# Fitting a helical minibinder to a DUF3572 family protein

This site posed the problem of covering a largely nonpolar patch with charged groups around its rim. Leucines, alanines and glycines made up much of its helical surface, and wherever glycine sits, a partner may meet polar backbone in place of a side chain. The target was a DUF3572 family protein from Sphingomonadales, possibly a single domain of it, and the binder was a 73-residue minibinder. Every structure and binding outcome here came from computation, and none was measured experimentally.

Target sequence: MQSPLYDSQARLTILGKPPSPADGPAADPHALALNALGWVLGDGDRAARFLALTGLTPDSLRASLGEPGTLAAVIDFLRAHEPDLLAAADALGVEPEKLARTRERLGA

Starting binder: SDPFLRAAEEFLEEAFRRNPGDPFAFLLAYLSYLLEYIAELMRNPARFDEREDRRILRRMRRILRRYLRRFRQ

Folding the sequences together gives this model.
Amino acid sequence: MQSPLYDSQARLTILGKPPSPADGPAADPHALALNALGWVLGDGDRAARFLALTGLTPDSLRASLGEPGTLAAVIDFLRAHEPDLLAAADALGVEPEKLARTRERLGA
Amino acid sequence: SDPFLRAAEEFLEEAFRRNPGDPFAFLLAYLSYLLEYIAELMRNPARFDEREDRRILRRMRRILRRYLRRFRQ
């Protein structure tokens, strides 16, 4: 089964350019935001809050994973809830300031 | 074990093999699969247990970490 979210146009929009092997996932702001989304979705109550605050459903979120605005909303959600930002940064192995500043790097 | 987690590992192993050196494509596949689980949870909340759901989601994150390490040197 091919995901409709994985195609060459969506990938180019998300990355802006091909990923560099030397940079790793944490260096790419889109990859970092997607990993942060994975953390947000890793708890049922937190996931429900994110979906309610953004007005997204699981289906609409899946369809928009390639959109810079969706990724920005993930970072905005974390920036608005400091305990979540700190916990996400710890789980992802990045500094909280780096995770928070990813918002400005997403191009939305 | 859990049929959803077994199916997830099979799907993600195939995604890993089809996208050598492309952790971003793998991450998209992972998130798409996780969102299907969340969609089912929201459609049928009475069929899910909070403790079991938390265990499944924690296991999914471990699977993701394992595959992301495999992309690294």
């Amino acid at each position: 089964m091919q995901s409709p979210l994985y195609d060459s146009q969506a990938r180019l929009t998300i990355l802006g350019k091909p990923p560099s092997p030397a940079d790793g996932p944490a260096a790419d702001p889109h990859a970092l935001a997607l990993n942060a989304l994975g953390w947000v979705l890793g708890d049922g109550d937190r996931a429900a809050r994110f979906l309610a605050l953004t007005g997204l459903t699981p289906d609409s979120l899946r369809a928009s994973l390639g959109e810079p605005g969706t990724l920005a909303a993930v970072i905005d959600f974390l920036r608005a809830h400091e305990p979540d930002l700190l916990a996400a940064a710890d789980a992802l192995g990045v500094e909280p300031e780096k995770l928070a500043r990813t918002r400005e790097r997403l191009g939305a | 074990s859990d049929p959803f987690l077994r199916a997830a590992e099979e799907f993600l192993e195939e995604a890993f093999r089809r996208n050598p050196g492309d952790p971003f494509a793998f991450l998209l596949a992972y998130l798409s699969y996780l969102l299907e689980y969340i969609a089912e949870l929201m459609r049928n909340p009475a069929r899910f247990d909070e403790r079991e759901d938390r265990r499944i989601l924690r296991r999914m994150r471990r699977i993701l970490r394992r595959y992301l390490r495999r992309f690294r040197q």

In the starting model, the binder's second helix supplied most of the interface, running from Phe24 near target Ala31 and Leu34 to Met42 near target Pro58. The third helix reached target Gly42 and Asp43 through binder Leu57. A script chose the substitutions, and each mutant was built on and compared with the working design, meaning the best one up to that point.

## 1. L35S/L57R

The L35S/L57R mutant was predicted to engage the target far less strongly than the working design did. Binder Leu35, in the second helix, had rested against target Leu41, Leu61 and Arg62, while Leu57 had covered target Gly42 and Asp43. The mutant could not be placed reliably, so its contacts were unknown. Small, polar serine probably left a nonpolar recess unfilled, although the arginine may have contributed to the loss.

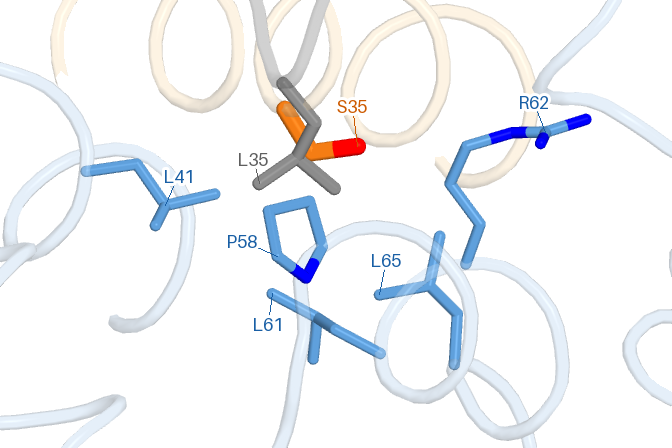
L35S is shown near target Leu41, Leu61 and Arg62, with the old side chain in gray, the new one in orange and target residues in blue. Only one of the repeated predictions is pictured each time, with dashes for its possible hydrogen bonds; some don't hold up in repeat predictions, and the text doesn't count them.

## 2. L35P

With L35P, predicted binding was sharply down, and no dependable complex emerged. This substitution isolated binder position 35. Proline cannot reach as far as leucine toward target Leu41 and Leu61, and it lacks the backbone NH that a helix needs. Either lost packing or a distorted helix could explain the result.

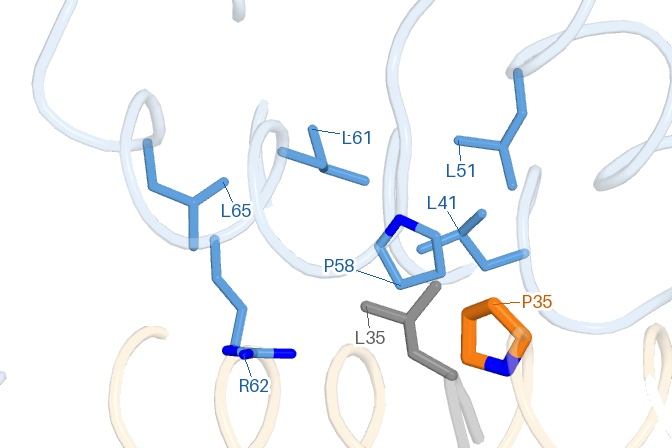
L35P is shown with target Leu41, Pro58, Leu61 and Arg62.

## 3. R18K/L34A

As a result of R18K/L34A, predicted affinity was lost, though not drastically. Binder Arg18, in the first helix, had made no consistent contact, and lysine preserved its charge. Binder Leu34 had leaned on target Leu41 from the second helix. Shortening it to alanine was the likelier cause, but the paired substitutions and an uncertain pose left that unproven.

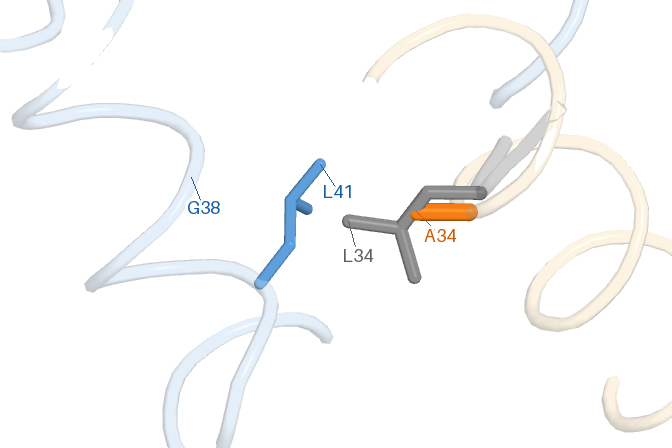
L34A is shown with target Gly38 and Leu41.

## 4. L35A/A39Y

The L35A/A39Y mutant was expected to bind much more weakly than the working design, and its placement was unresolved. Alanine suits a helix but offers little to the recess that binder Leu35 had occupied. One turn along, binder Ala39 had sat against target Pro58, where a tyrosine ring may have been too bulky. Whatever the tyrosine's share, the loss fitted a need for a sizeable hydrophobic side chain at position 35.

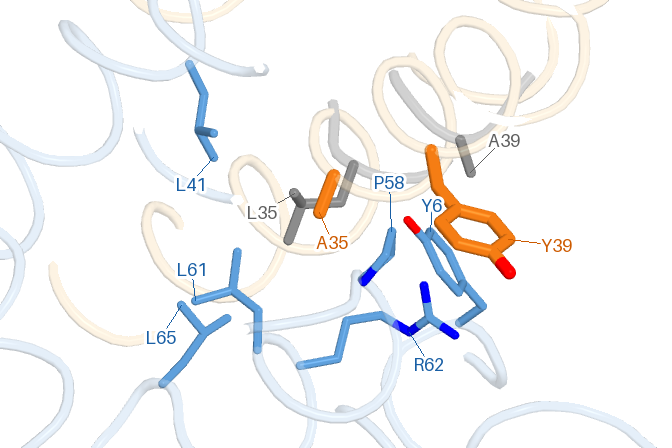
L35A and A39Y are shown with target Leu41, Pro58, Leu61 and Arg62.

## 5. L34Y/L57E

Modelled binding fell steeply with L34Y/L57E, which also gave no trustworthy pose. Tyrosine put a broad ring where binder Leu34 had met target Leu41, and glutamate put a negative charge where binder Leu57 had met target Gly42 and Asp43. Crowding and repulsion from the aspartate were both plausible and could not be separated.

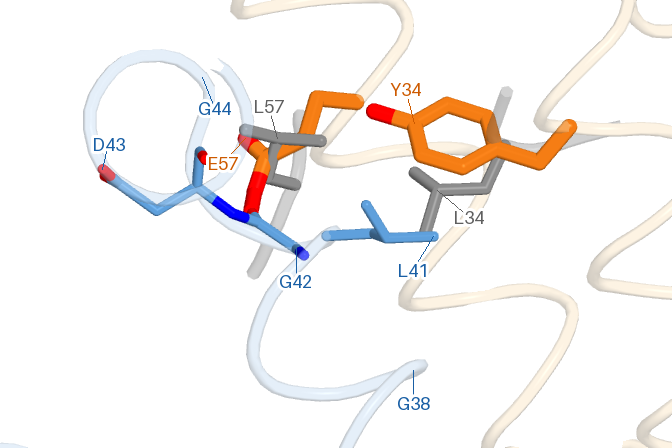
L34Y and L57E are shown with target Gly38, Leu41, Gly42 and Asp43.

## 6. R18M/F24M

After R18M/F24M, predicted affinity was essentially neither gained nor lost. Binder position 18 remained without a lasting contact. Phe24, near the start of the binder's second helix, had touched target Ile14, Leu15, Ala31 and Leu34, whereas methionine retained only Leu34. The binder moved, and its Leu57 left target Asp43. The contacts did not explain the unchanged outcome, but a flexible hydrophobic residue appeared tolerable at 24. The working design was kept.

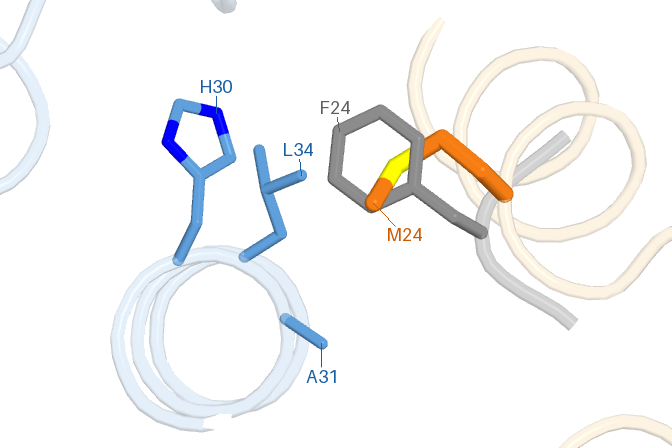
F24M is shown with target His30, Ala31 and Leu34, with the old binder laid onto the new pose.

## 7. I38M

The I38M mutant was predicted to engage the target less strongly than the working design did. Binder Ile38, in the second helix, had only grazed target Leu41, Leu51 and Pro58, yet with methionine the complex became uncertain. Such light contacts did not account for the loss. The compact, branched isoleucine may have fitted this space, or supported the binder's own fold, better than a longer, more mobile chain.

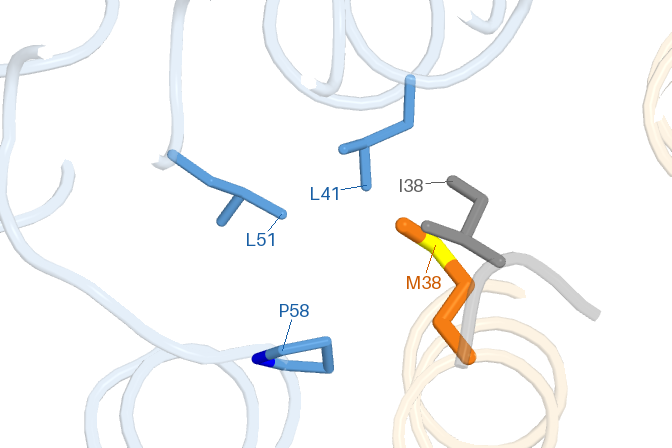
I38M is shown with target Leu41, Leu51 and Pro58.

## 8. S32H/L57H

With S32H/L57H, predicted binding was up, and the mutant became the working design. Binder His57 kept the contacts with target Gly42 and Asp43, added Gly44, and formed a hydrogen bond to the backbone of target Leu41. Histidine can both lie against a glycine-rich surface and bond to exposed backbone, which may explain its fit.

Binder Ser32 had rested on target Arg62, while His32 only brushed Arg62 and Leu65. As the pose adjusted, binder Leu31 reached target Leu37, and binder Arg61 settled against target Gly42 and hydrogen-bonded to its backbone. The contacts pointed toward His57, but neither histidine was tested alone.

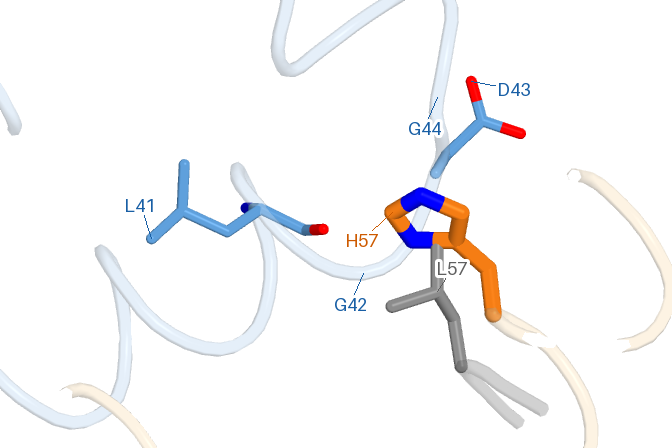
L57H is shown with target Leu41, Gly42, Asp43 and Gly44.

## 9. P23I

As a result of P23I, predicted affinity was gained, and the substitution was carried forward. At the start of the binder's second helix, Pro23 had lightly touched target Pro21, and isoleucine made a similarly faint contact with target Ala31. The binder shifted, bringing its Leu31 onto target Leu65 and taking His57 away from target Gly44. The benefit may therefore have come from reseating the helix more than from isoleucine's own contact.

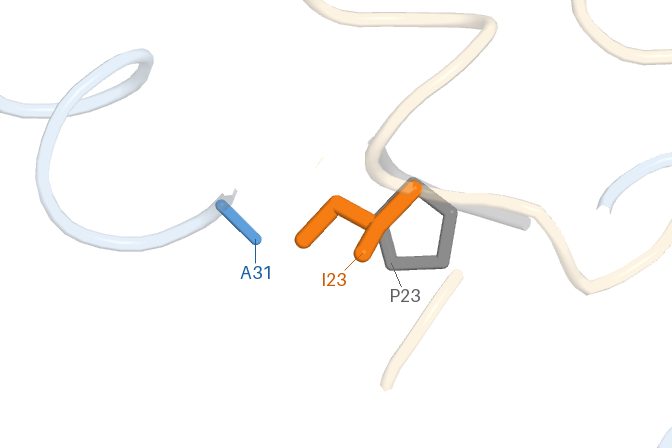
P23I is shown with target Ala31, with the old binder laid onto the new pose.

## 10. N19Y

The N19Y mutant was expected to bind about as strongly as the working design, and it was not adopted. Binder Asn19, in the loop before the second helix, had had no regular partner on the target. In a shifted pose, tyrosine formed a hydrogen bond to the backbone of target Leu15. A bond at the edge of an interface competes with water, which may be why it brought no clear benefit.

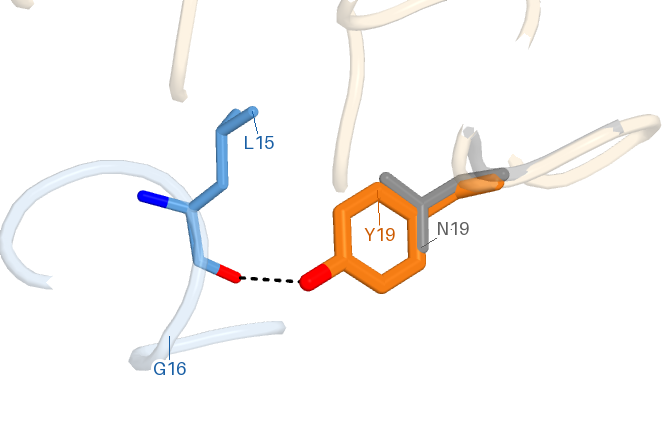
N19Y is shown with target Leu15 and Gly16, with the old binder laid onto the new pose.

## 11. L27V

Computed binding was far down with L27V. In the binder's second helix, Leu27 had spanned target Ala31, Leu34 and Asn35, and the shorter valine no longer reached Ala31. Binder Phe24 traded target Leu15 for Pro19, and His57 regained target Gly44. These changes looked modest beside the loss. Leucine's reach probably mattered, and valine's branching next to the backbone also suits a helix less well.

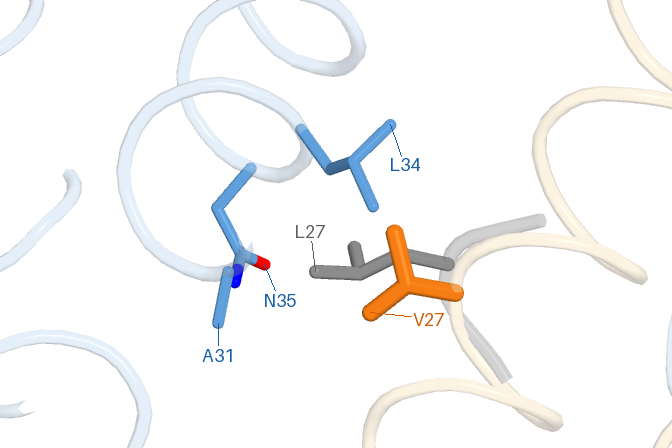
L27V is shown with target Ala31, Leu34 and Asn35.

## 12. L28A/L64A

L28A/L64A cost a great deal of predicted affinity. Binder Leu28 had lain against target Leu34 and Leu65, which alanine could scarcely reach. In the third helix, binder position 64 lost its faint contact with target Asn35. The pose changed too, separating binder Phe24 from target Leu15 and His57 from target Asp43. Position 28 probably needed a longer side chain, though removing Leu64 could also have loosened the binder's fold.

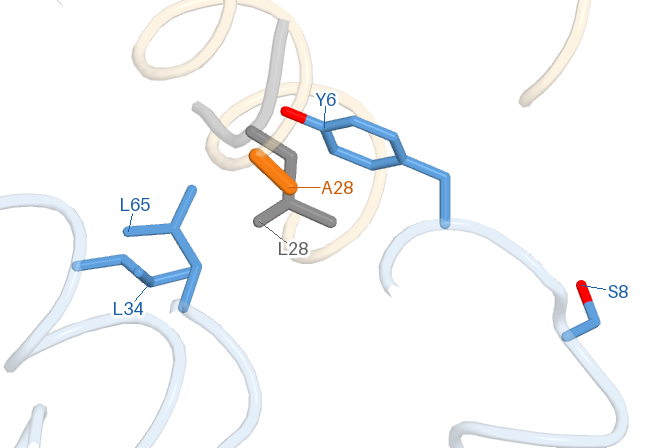
L28A is shown with target Leu34 and Leu65.

## 13. L27H/H57S

The L27H/H57S mutant was predicted to engage the target far less strongly than the working design did, and its position could not be established. Histidine put a polar ring where binder Leu27 had met target Ala31, Leu34 and Asn35. Serine at binder position 57 was probably too short to preserve the hydrogen bond to the backbone of target Leu41 or to cover Gly42 and Asp43. Either substitution could have been responsible.

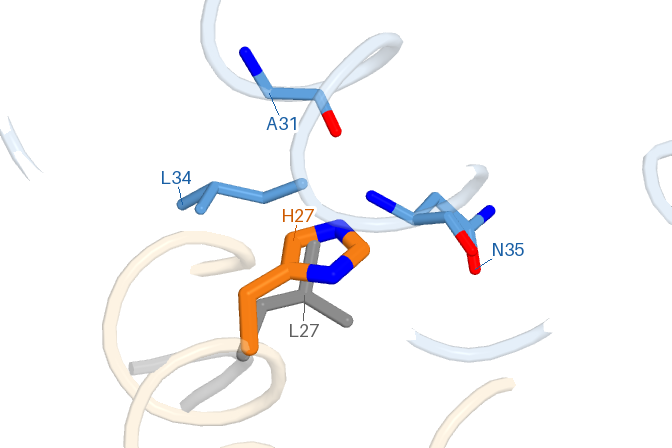
L27H is shown with target Ala31, Leu34 and Asn35, with the mutant laid onto the earlier design's pose.

## 14. L28K/L31V

With L28K/L31V, predicted binding was sharply up, and this mutant became the working design. Both second-helix positions kept their partners: binder Lys28 lay against target Leu34 and Leu65, and binder Val31 met those residues and Leu37. Unlike alanine, lysine has a long hydrocarbon stem that can cover leucines while its charged tip stays in water. The smaller valine may have let the helix sit differently.

The pose did change. Binder Phe24 left target Leu15 and gained Leu71, binder Leu34 moved from target Leu41 to Gly38, and binder Ile38 lost target Pro58. Binder Arg61 formed a hydrogen bond to target Asn35. This rearrangement probably underlay the gain, which could be credited only to the pair.

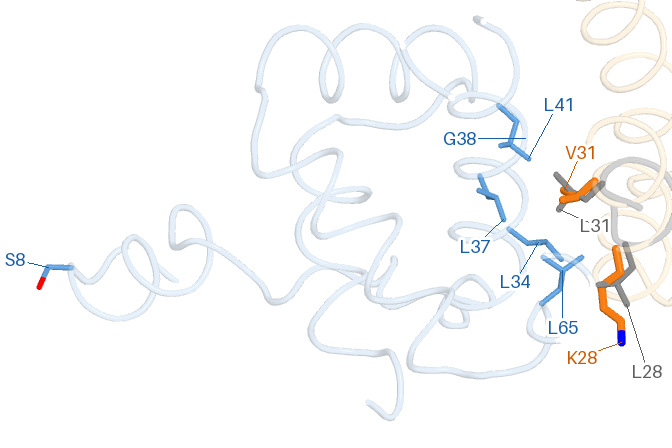
L28K and L31V are shown with target Leu34, Leu37 and Leu65.

## 15. F24W/M42K

As a result of F24W/M42K, much of the predicted affinity was lost. Binder Trp24 met the same target residues as phenylalanine had, namely His30, Ala31, Leu34 and Leu71, and binder Lys42 still touched target Pro58. The shifted pose even added contacts, from binder Tyr30, Leu34 and Ile38 to target Gly38, Leu41 and Pro58, respectively. The contacts thus did not explain the loss. The larger ring may have fitted poorly, or a charge may have been unwelcome beside the proline.

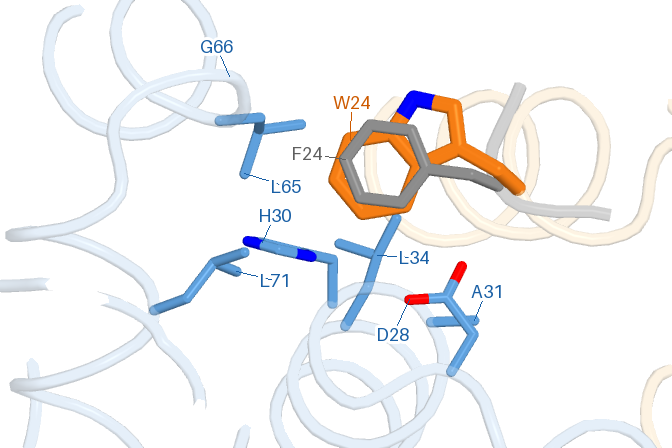
F24W is shown with target His30, Ala31, Leu34 and Leu71.

## 16. M42V/R61F

The M42V/R61F mutant was expected to bind far more weakly than the working design. Valine at binder position 42 no longer held the contact with target Pro58. In the third helix, binder Phe61 gave up arginine's hydrogen bond to target Asn35 and lay against target Trp39, Ala91 and Leu92. This new nonpolar contact apparently failed to make up for what was removed, though the cost could not be divided between the substitutions.

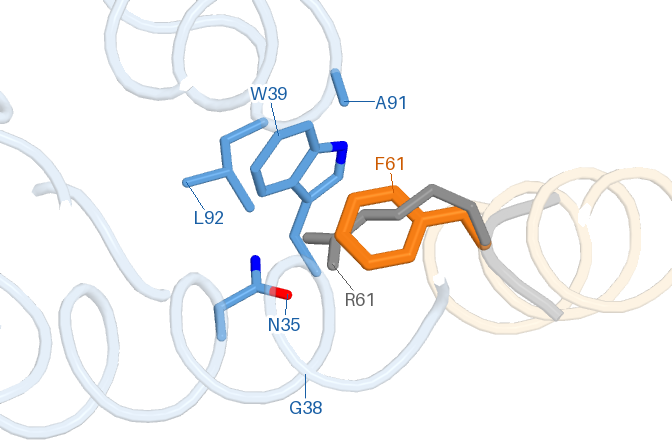
R61F is shown with target Asn35, Trp39, Ala91 and Leu92, with the old binder laid onto the new pose.

## The resulting design

The best design overall was mutant 14, carrying P23I/L28K/L31V/S32H/L57H. It was predicted to bind far better than the starting binder, and its interface was modelled with confidence.

Final binder: SDPFLRAAEEFLEEAFRRNPGDIFAFLKAYVHYLLEYIAELMRNPARFDEREDRRIHRRMRRILRRYLRRFRQ

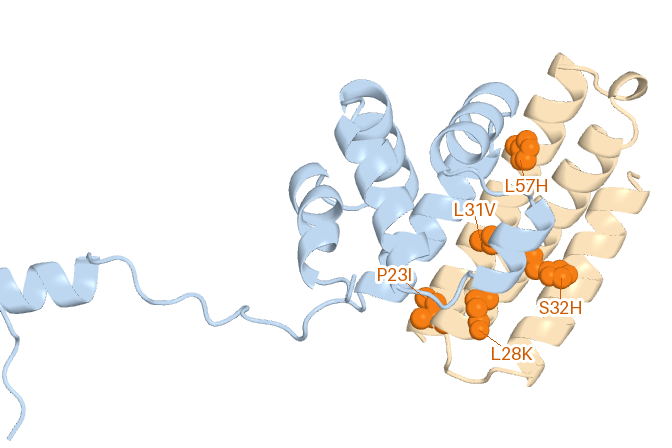
The whole final complex is shown with the target in pale blue, the binder in pale orange and the side chains that differ from the start as orange spheres.

## What the target wanted from a binder

The predictions favored a largely hydrophobic face on the binder's second helix, with closely matched side-chain sizes. Single substitutions supported leucine at binder position 27, against target Ala31, Leu34 and Asn35, and leucine at 35, against target Leu41, Pro58, Leu61 and Arg62. They also favored isoleucine over methionine at 38 and over proline at 23.

Paired substitutions favored a long side chain at binder position 28 together with valine at 31, over target Leu34, Leu37 and Leu65. With similar uncertainty, they supported keeping binder Phe24, for which methionine was tolerated earlier, along with Leu34 and, beside target Pro58, Ala39 and Met42.

Around this core, the favored model had binder His57 against target Gly42, Arg61 hydrogen-bonded to target Asn35, and His32 beside target Arg62, which formed a salt bridge with binder Glu36. The predictions argued against small residues or proline at binder position 35 and against valine at 27. Less directly, they disfavored charged residues at 57 and larger aromatic rings at 24, 34 and 39. Added contacts alone were no assurance of better predicted binding.